# Designing a nanobody against a Streptosporangium recombinase family protein

A phenylalanine on a loop, just ahead of a leucine-rich helix, marks the binding site on this Streptosporangium recombinase family protein. A loop rich in small residues and a second helix complete the site. All structures and binding effects here were computed, and none were measured.

Target sequence: MTSPSELLDTSPTRAIGYMCIAADTDPVEIAQLREGISAYAAGKGLHLLDVLIDTSGAGTSAFAELIEALREQDASVVIVPAITHLARFPGLQQALIGLLKDARALVMEIVPQVIPLQHDGGQL

Starting nanobody (VHH): QVQLVESGGGLVQPGGRLRLSCAASGFTGDLLFVQWYRQSPGTERELVAAIIISIGVADYGDSVKGRFTISRDNAKTTVYLEMNSLKPEDTATYYCSASGRRRDYWGRGTQVTVSS

Co-folded model of the target and the binder:
Amino acid sequence: MTSPSELLDTSPTRAIGYMCIAADTDPVEIAQLREGISAYAAGKGLHLLDVLIDTSGAGTSAFAELIEALREQDASVVIVPAITHLARFPGLQQALIGLLKDARALVMEIVPQVIPLQHDGGQL
Amino acid sequence: QVQLVESGGGLVQPGGRLRLSCAASGFTGDLLFVQWYRQSPGTERELVAAIIISIGVADYGDSVKGRFTISRDNAKTTVYLEMNSLKPEDTATYYCSASGRRRDYWGRGTQVTVSS
């Protein structure tokens, strides 16, 4: 039972999908990626508001639009098919996750990146 | 009007160095990303270096890591690619790209030729 003092929004957490594709990507493949994001959001109980697509291959123009959309639509989750859709280079992936965190958004991956093989080397 | 102008290309011997510049003008907001691509005839375009302008974080493709450095000036309107220890396989047309609100912008490219 929610008390009056807890009139917090109990609506599903709001999410925006984000994907980076080549400009000549097969429309069937694009539709499959969109459906994957939609199904992932539904499976996690997220309210999917939009899916932004970057066709530059560099993930640059739609990322600026993503930051703006997160603020405008009060969304706190970004769904990507894989982290490589944010950026090709690992150093930029981490930086962009940080920028999204500064915008109060968590990145969720449909296909998480493989865990590094040097498990015991990280205790230092 | 958004414009990107590359400069600094040329002919250099193996082991040499070059500095490319990408000057950006006509942007009404902050640049978020600037990237250097290269392309040789008959090949696909390769992303070689990228920088997030606002925070100065950069990364590189494996083929150039340790030899190339991307940086920005204090005004954040010019991005550089310092290329050291150049090899014949670095021969390509180099393009800069910068993000705008709804599209990427591209320069015309500058030729780099590494030949003895």
């Amino acid at each position: 039972m929610t008390s009056p003092s807890e009139l917090l929004d109990t609506s599903p957490t709001r999410a925006i999908g984000y994907m980076c594709i080549a400009a000549d990507t097969d429309p069937v493949e694009i539709a499959q990626l969109r459906e994957g994001i939609s199904a992932y959001a539904a499976g996690k109980g997220l309210h999917l508001l939009d899916v932004l697509i970057d066709t530059s291959g560099a993930g640059t123009s739609a990322f600026a639009e993503l930051i703006e959309a997160l603020r405008e639509q009060d969304a706190s989750v970004v769904i990507v098919p894989a982290i490589t859709h944010l950026a090709r280079f690992p150093g930029l992936q981490q930086a962009l996750i940080g920028l999204l965190k500064d915008a109060r958004a968590l990145v969720m991956e449909i296909v998480p990146q493989v865990i590094p093989l040097q498990h015991d080397g990280g205790q230092l | 009007q958004v414009q990107l102008v590359e400069s600094g290309g040329g002919l250099v011997q193996p082991g040499g160095r070059l500095r490319l510049s990408c000057a950006a003008s006509g942007f009404t907001g902050d640049l978020l990303f600037v990237q250097w691509y290269r392309q040789s005839p008959g090949t696909e375009r390769e992303l070689v270096a990228a920088i997030i302008i606002s925070i100065g974080v950069a990364d590189y493709g494996d083929s150039v890591k340790g030899r190339f450095t991307i940086s920005r000036d204090n005004a954040k309107t010019t991005v550089y690619l310092e290329m050291n220890s150049l090899k014949p396989e670095d021969t390509a047309t180099y393009y800069c790209s910068a993000s705008g609100r709804r599209r990427d912008y591209w320069g015309r490219g500058t030729q780099v030729t590494v030949s003895s």

Numbering is sequential along each chain, with no antibody scheme applied. Every edit was made in the binder and compared with the baseline, the best design up to that point.

At the start, binder CDR2 and framework L47 covered the target stretch from R88 to L99, including that phenylalanine, F89. CDR1 lay mainly against target T60, F63 and A64, while CDR3 reached target S56, T60, E65 and E68.

## Trial 1: I52T/D59G

I52T/D59G was predicted to weaken binding greatly, and the starting design remained the baseline. In CDR2, I52 had rested against target L92, A95 and L96, while D59 met target F89, G91 and L92 and hydrogen-bonded to the G91 backbone. The variant could not be placed reliably. Losing either the hydrophobic bulk or the hydrogen bond could have been responsible.

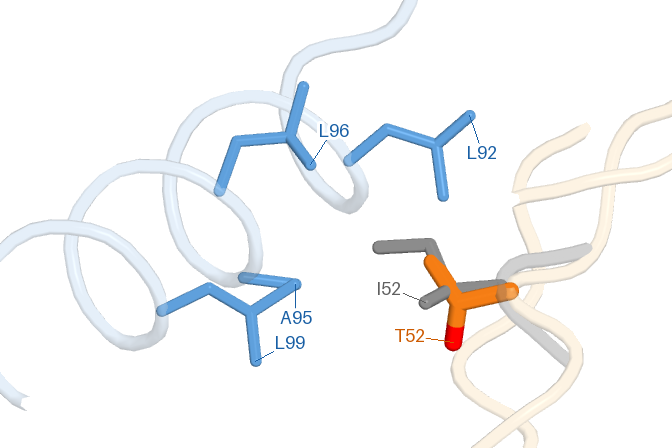
I52T near target L92, A95, L96 and L99, with the variant overlaid on the earlier pose (old side chain gray, new orange, target blue). Here and below, any dashes link polar atoms that lie close in one sampled model; some don't hold up in repeat predictions, and the text doesn't count them.

## Trial 2: L32F/G100V

L32F/G100V was expected to help and became the baseline. In CDR1, L32 had contacted target F63 and A64; the larger phenylalanine kept F63 and reached L99, while binder F33 lost F63. V100 in CDR3 had no consistent partner, though neighbouring S99 and R102 gained packing against target S61 and E65. The ring plausibly suited this hydrophobic patch, but neither edit was tested alone.

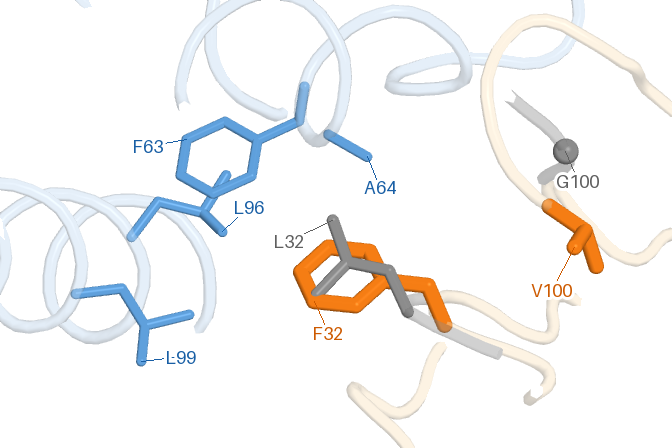
L32F/G100V with target F63, A64, L96 and L99.

## Trial 3: I55M/R102H

I55M/R102H left predicted binding about the same and was not kept. Methionine in CDR2 retained target L99 and added A95. Histidine only grazed target S61 and E65, where R102 had made a backbone hydrogen bond and a side-chain contact, respectively. Either both changes mattered little or they offset each other.

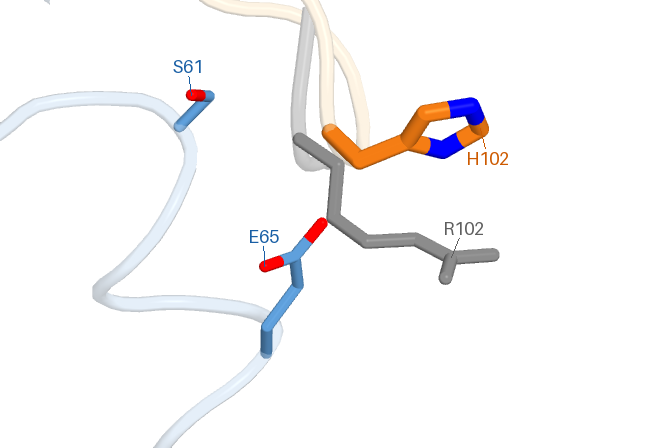
R102H beside target S61 and E65.

## Trial 4: F32K/A50L

The F32K/A50L variant was predicted to bind far worse and was dropped. No dependable pose emerged. Lysine put a charge where F32 had met hydrophobic target F63 and L99, and leucine may have been too large for the CDR2 spot where A50 sat against target F89.

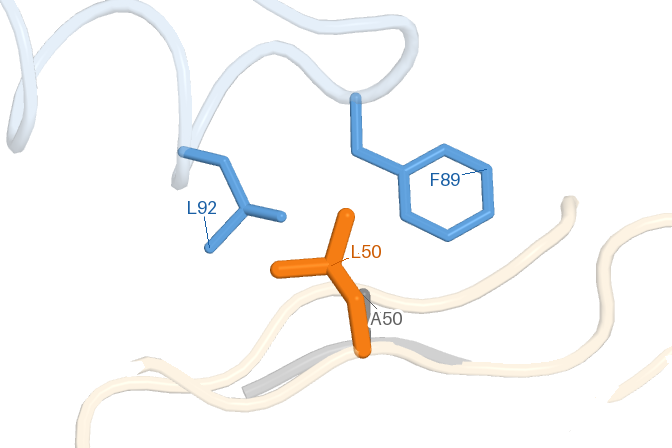
A50L near target F89 and L92, with the variant overlaid on the earlier pose.

## Trial 5: F33I/V57I/V100G/R103Q

F33I/V57I/V100G/R103Q was expected to hurt, so the baseline stood. I33 kept target T60 but lost L96, I57 met target A95 as valine had, and G100 and Q103 made only glancing contacts. Binder A50 and I52 gained hydrophobic partners, but the CDR3 contacts acquired in trial 2 disappeared. Reverting V100 may have loosened that loop, although the other edits obscured the cause.

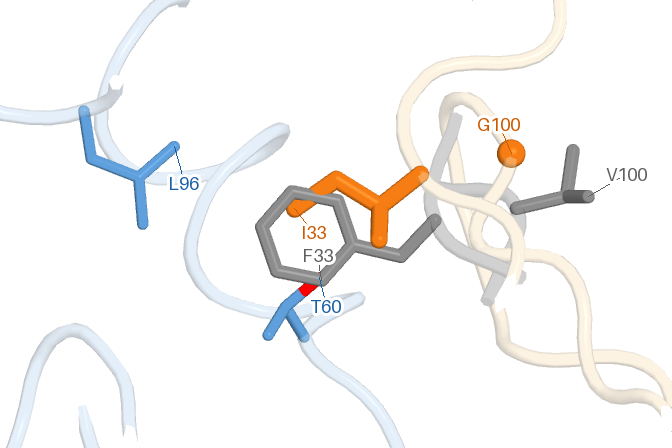
F33I/V100G with target T60 and L96.

## Trial 6: F33A/S99G

F33A/S99G was predicted to strengthen binding and was carried forward. Both side chains shrank: A33 only brushed target T60 and gave up L96, and G99 in CDR3 drew back from target S61. Meanwhile binder F32 gained T60. Removing bulk may have let the binder settle more comfortably against the target loop.

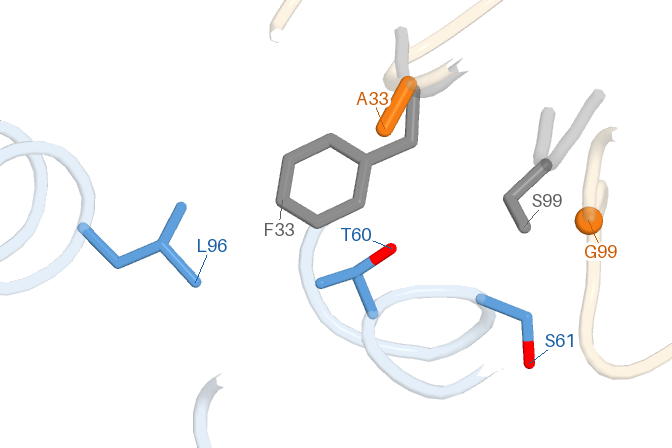
F33A/S99G with target T60, S61 and L96.

## Trial 7: V57D/R101L

With V57D/R101L, the design was predicted to bind much more weakly, and it was set aside. D57 still lay against target A95, whose methyl group offers nothing to compensate a charge. L101 contacted target E65 and E68, where arginine had only skimmed S61 and E65. Both edits paired a charged side chain with a nonpolar one, which may have been costly.

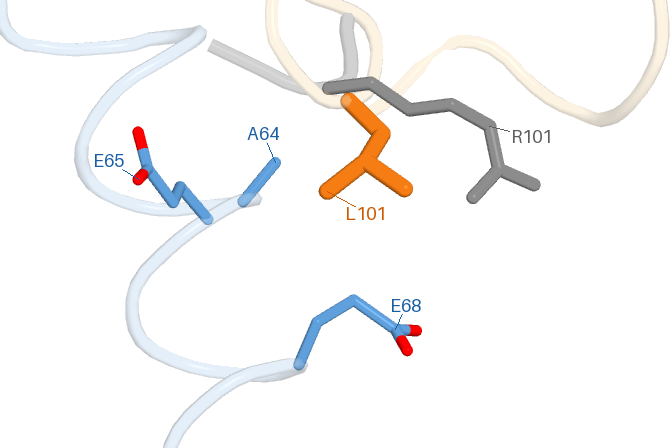
R101L with target A64, E65 and E68, the old binder overlaid on the new pose.

## Trial 8: V57L/R102K

V57L/R102K was predicted to weaken binding and was not adopted. Leucine found no partner beyond target A95. R102 had touched target A62 and formed a salt bridge with E65; lysine stayed against E65 but lost both of those interactions. Thus two chemically conservative edits still failed to preserve the interface.

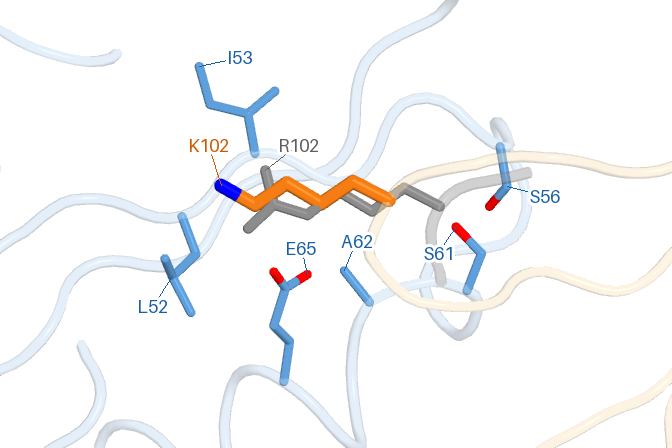
R102K with target L52, I53, S56, S61, A62 and E65.

## Trial 9: F32Y/V57F

F32Y/V57F was expected to hurt badly, leaving the baseline unchanged. In the baseline, F32 spanned target T60, F63, L96 and L99, whereas tyrosine met only F63 and A64, perhaps because its hydroxyl fitted poorly among the leucines. F57 added target G91 and L92 to its A95 contact, but that wider reach did not rescue the pair.

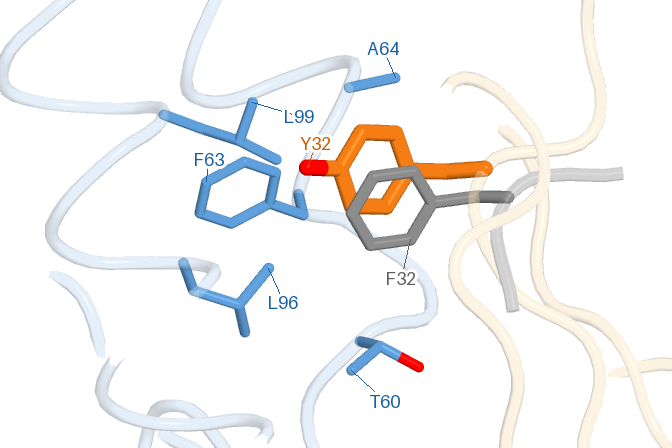
F32Y with target T60, F63, A64, L96 and L99.

## Trial 10: V100I/R101L

Predicted binding was essentially unchanged by V100I/R101L, and the baseline stayed. Both new side chains only grazed target S61, much like their predecessors. Since R101L was tolerated here, V57D became the likelier cause of the loss in trial 7.

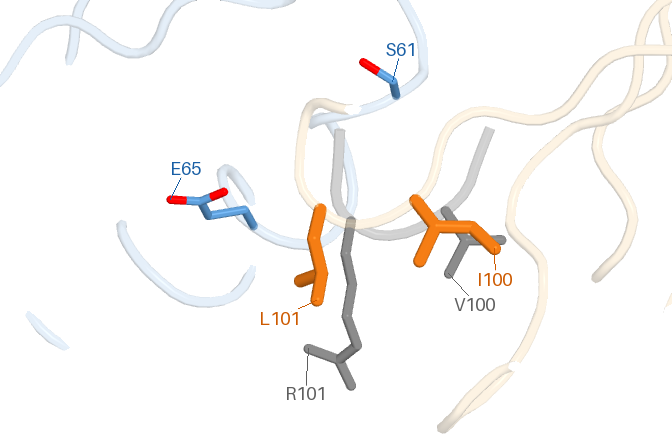
V100I/R101L beside target S61 and E65.

## Trial 11: G99F/R102V

G99F/R102V was predicted to bind far worse and was discarded. F99 pressed against target S61 and A62, valine lost the salt bridge to target E65, and binder F32 lost target T60. A ring at position 99 may have crowded the target loop, undoing the fit gained in trial 6, though the lost charge pair could also have contributed.

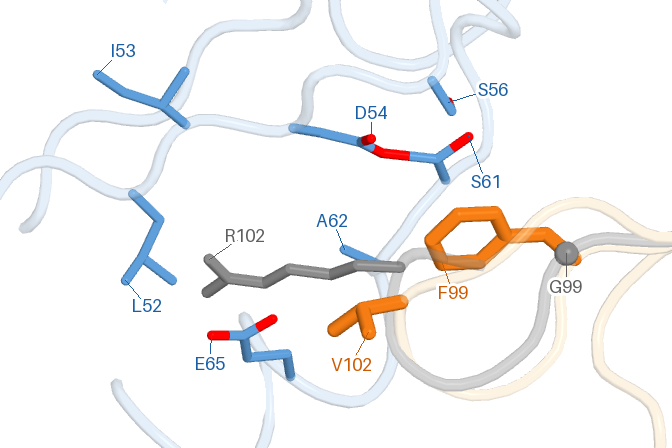
G99F/R102V with target L52, I53, D54, S56, S61, A62 and E65.

## Trial 12: A58T/S97Y

A58T/S97Y was expected to hurt and was not retained. In CDR2, threonine lost the faint contact that binder A58 had made with target L92. At the base of CDR3, tyrosine hydrogen-bonded to target S56 and leaned on target A58, which serine had scarcely reached. These mostly favourable-looking changes did not explain the outcome.

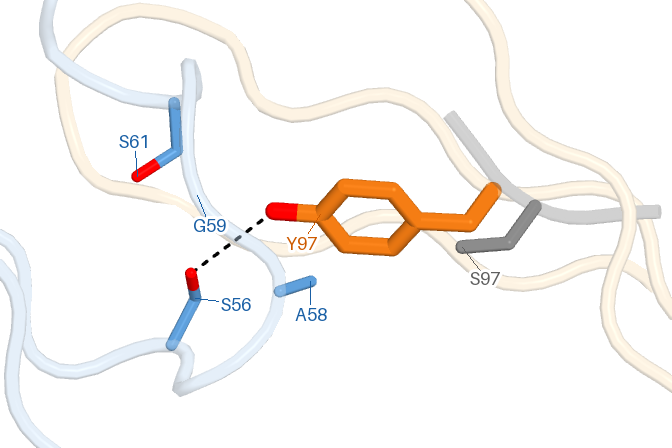
S97Y with target S56, A58, G59 and S61.

## Trial 13: I52M/D104F

The I52M/D104F variant was predicted to bind more weakly, so the baseline held. Methionine preserved the contacts with target L92 and L96. At the end of CDR3, phenylalanine stayed beside target S56 but lost aspartate's hydrogen bond to it and the contact with target A58. Binder F32 also lost target T60, L96 and L99, suggesting a shift across the interface.

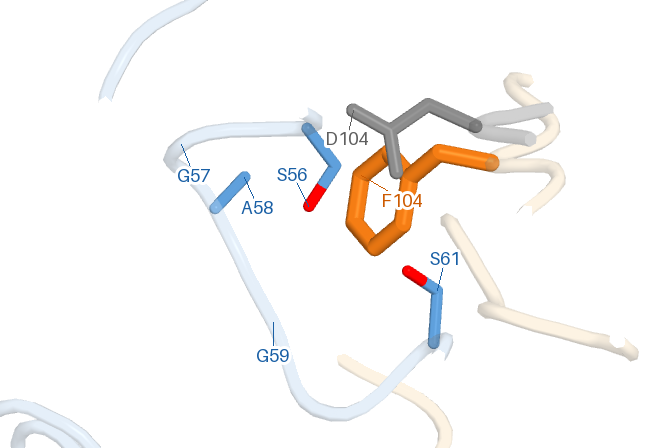
D104F with target S56, G57, A58, G59 and S61.

## Trial 14: D30P/F32I/I55E/R102G

D30P/F32I/I55E/R102G was predicted to bind more tightly and became the baseline. In CDR1, P30 lightly touched target A64, and I32 met F63 and A64 in place of the ring's broader patch. E55 still lay against target L99, and binder A50 gained target L92.

G102 gave up the E65 salt bridge but made backbone hydrogen bonds to target T55 and S61. Glycine's flexibility may have let CDR3 approach that loop closely, although no edit could be credited individually.

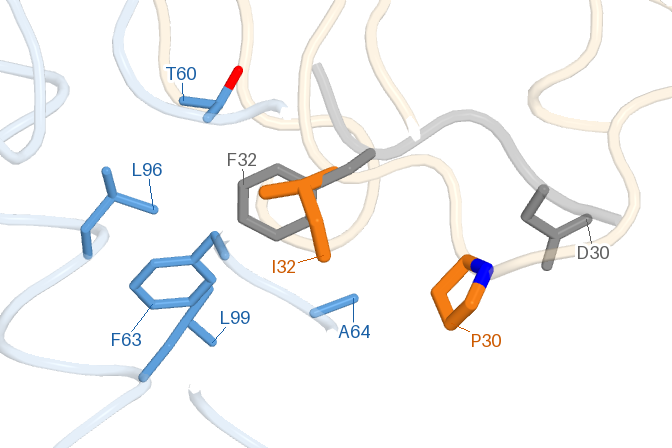
D30P/F32I with target T60, F63, A64, L96 and L99.

## Trial 15: P30M/I32Y/A33N/D104K

P30M/I32Y/A33N/D104K was predicted to weaken binding sharply and was dropped. M30 had no stable partner, and Y32 lost target F63. N33 added a hydrogen bond to the target T60 backbone, and K104 reached target S61 as well as S56. However, binder R101 and G102 both lost their backbone hydrogen bonds to S61, which may have outweighed those gains.

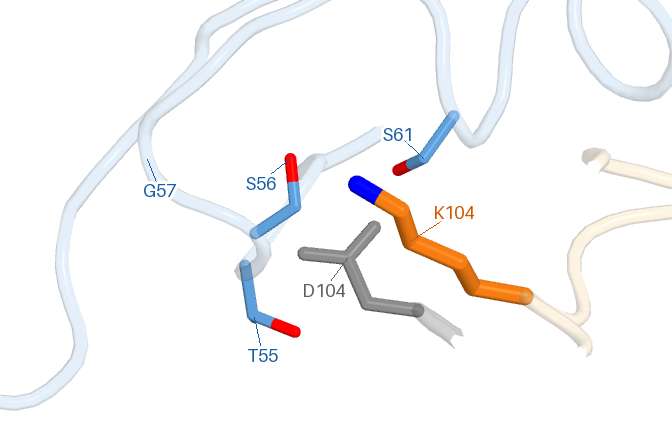
D104K with target T55, S56, G57 and S61.

## Trial 16: A50W/V57Y

A50W/V57Y was expected to hurt severely and was not kept. A50 had fitted against target F89 and L92, and V57 against A95. With large rings at both positions, the binder had no reliable pose, probably because this closely fitted CDR2 surface lacked room for them.

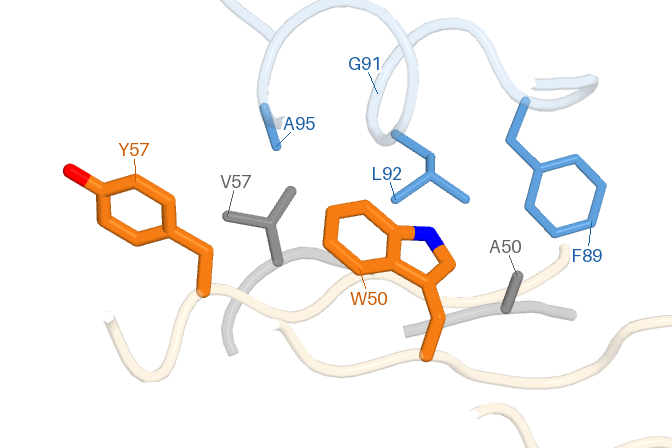
A50W/V57Y with target F89, G91, L92 and A95.

## Trial 17: Q35I/D59G/R101Y/D104P

For Q35I/D59G/R101Y/D104P, predicted binding was far worse, and the baseline remained. The complex could not be modelled with confidence. Q35 in CDR1 had been peripheral, but D59 had hydrogen-bonded to target G91, R101 had paired its backbone with target S61, and D104 had met target S56. The edit shared with trial 1, D59G, was a natural suspect, though proline could also have distorted CDR3.

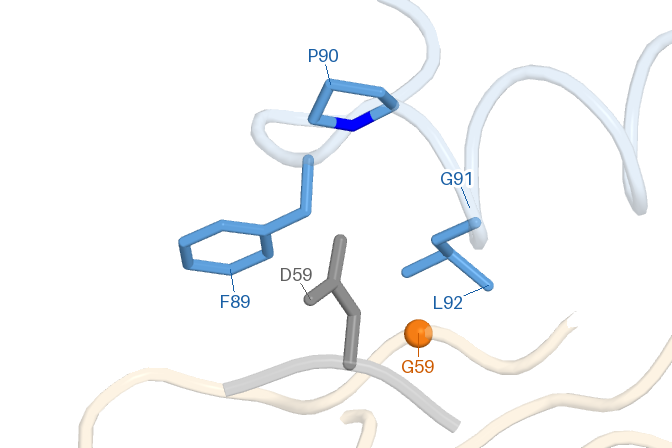
D59G with target F89, P90, G91 and L92.

## Trial 18: I32P/V57K/G102R/R103Y

I32P/V57K/G102R/R103Y was predicted to bind much more weakly and was rejected. Proline lost target F63, lysine placed a charge against target A95, and Y103 only skimmed target S56. R102 restored the E65 salt bridge and reached target D54, but the backbone hydrogen bonds from positions 101 and 102 vanished. The salt bridge was evidently not enough to offset the other changes.

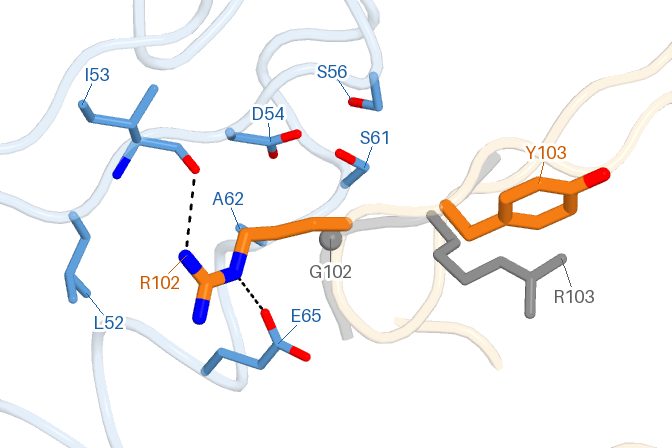
G102R/R103Y with target L52, I53, D54, S56, S61, A62 and E65.

## Trial 19: D59L/D104F

D59L/D104F was expected to hurt greatly and was not adopted. No trustworthy pose was found. Leucine resembles aspartate in size but cannot make its side-chain hydrogen bond to the target G91 backbone. D104F, beside target S56, had still allowed a pose in trial 13, which pointed to the loss of D59 as the larger problem.

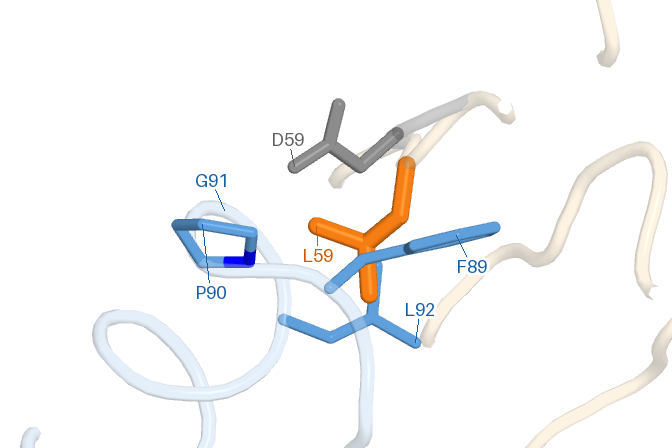
D59L near target F89, P90, G91 and L92, with the variant overlaid on the earlier pose.

## The final design and what the target wants

The best design came from trial 14 and carried D30P/L32I/F33A/I55E/S99G/G100V/R102G relative to the start. It was predicted to bind far better than the starting nanobody, with a confidently modelled interface.

Final sequence: QVQLVESGGGLVQPGGRLRLSCAASGFTGPLIAVQWYRQSPGTERELVAAIIISEGVADYGDSVKGRFTISRDNAKTTVYLEMNSLKPEDTATYYCSAGVRGRDYWGRGTQVTVSS

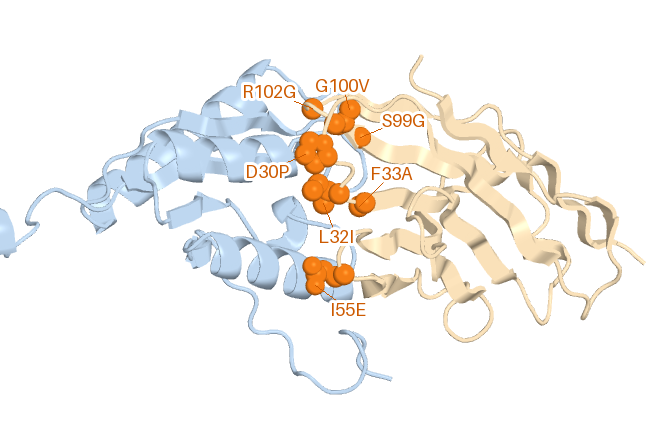
The whole final complex, with the target pale blue, the binder pale orange and side chains differing from the start as orange spheres.

The predictions favored a compact, largely hydrophobic binder surface over target F89 and the helix beyond it: L47, a small A50, aliphatic I52 against target L92 and L96, and V57 against target A95. They also favored aspartate at binder position 59, hydrogen-bonded to the target G91 backbone; every variant lacking it lost a reliable pose. Binder position 55 was more permissive.

Target F63 was best met by a nonpolar side chain at binder position 32, such as isoleucine or phenylalanine. Along the target loop from T55 to S61, the predictions favored small binder residues at 33, 99 and 102, backbone hydrogen bonds from CDR3, and D104 beside target S56. A salt bridge to target E65 was dispensable.

Because edits always came in groups, these preferences remain inferences. Within that limit, the predictions favored avoiding bulk at binder positions 50 and 99, larger or charged residues at 57, lysine, tyrosine or proline at 32, and any replacement of D59 or D104.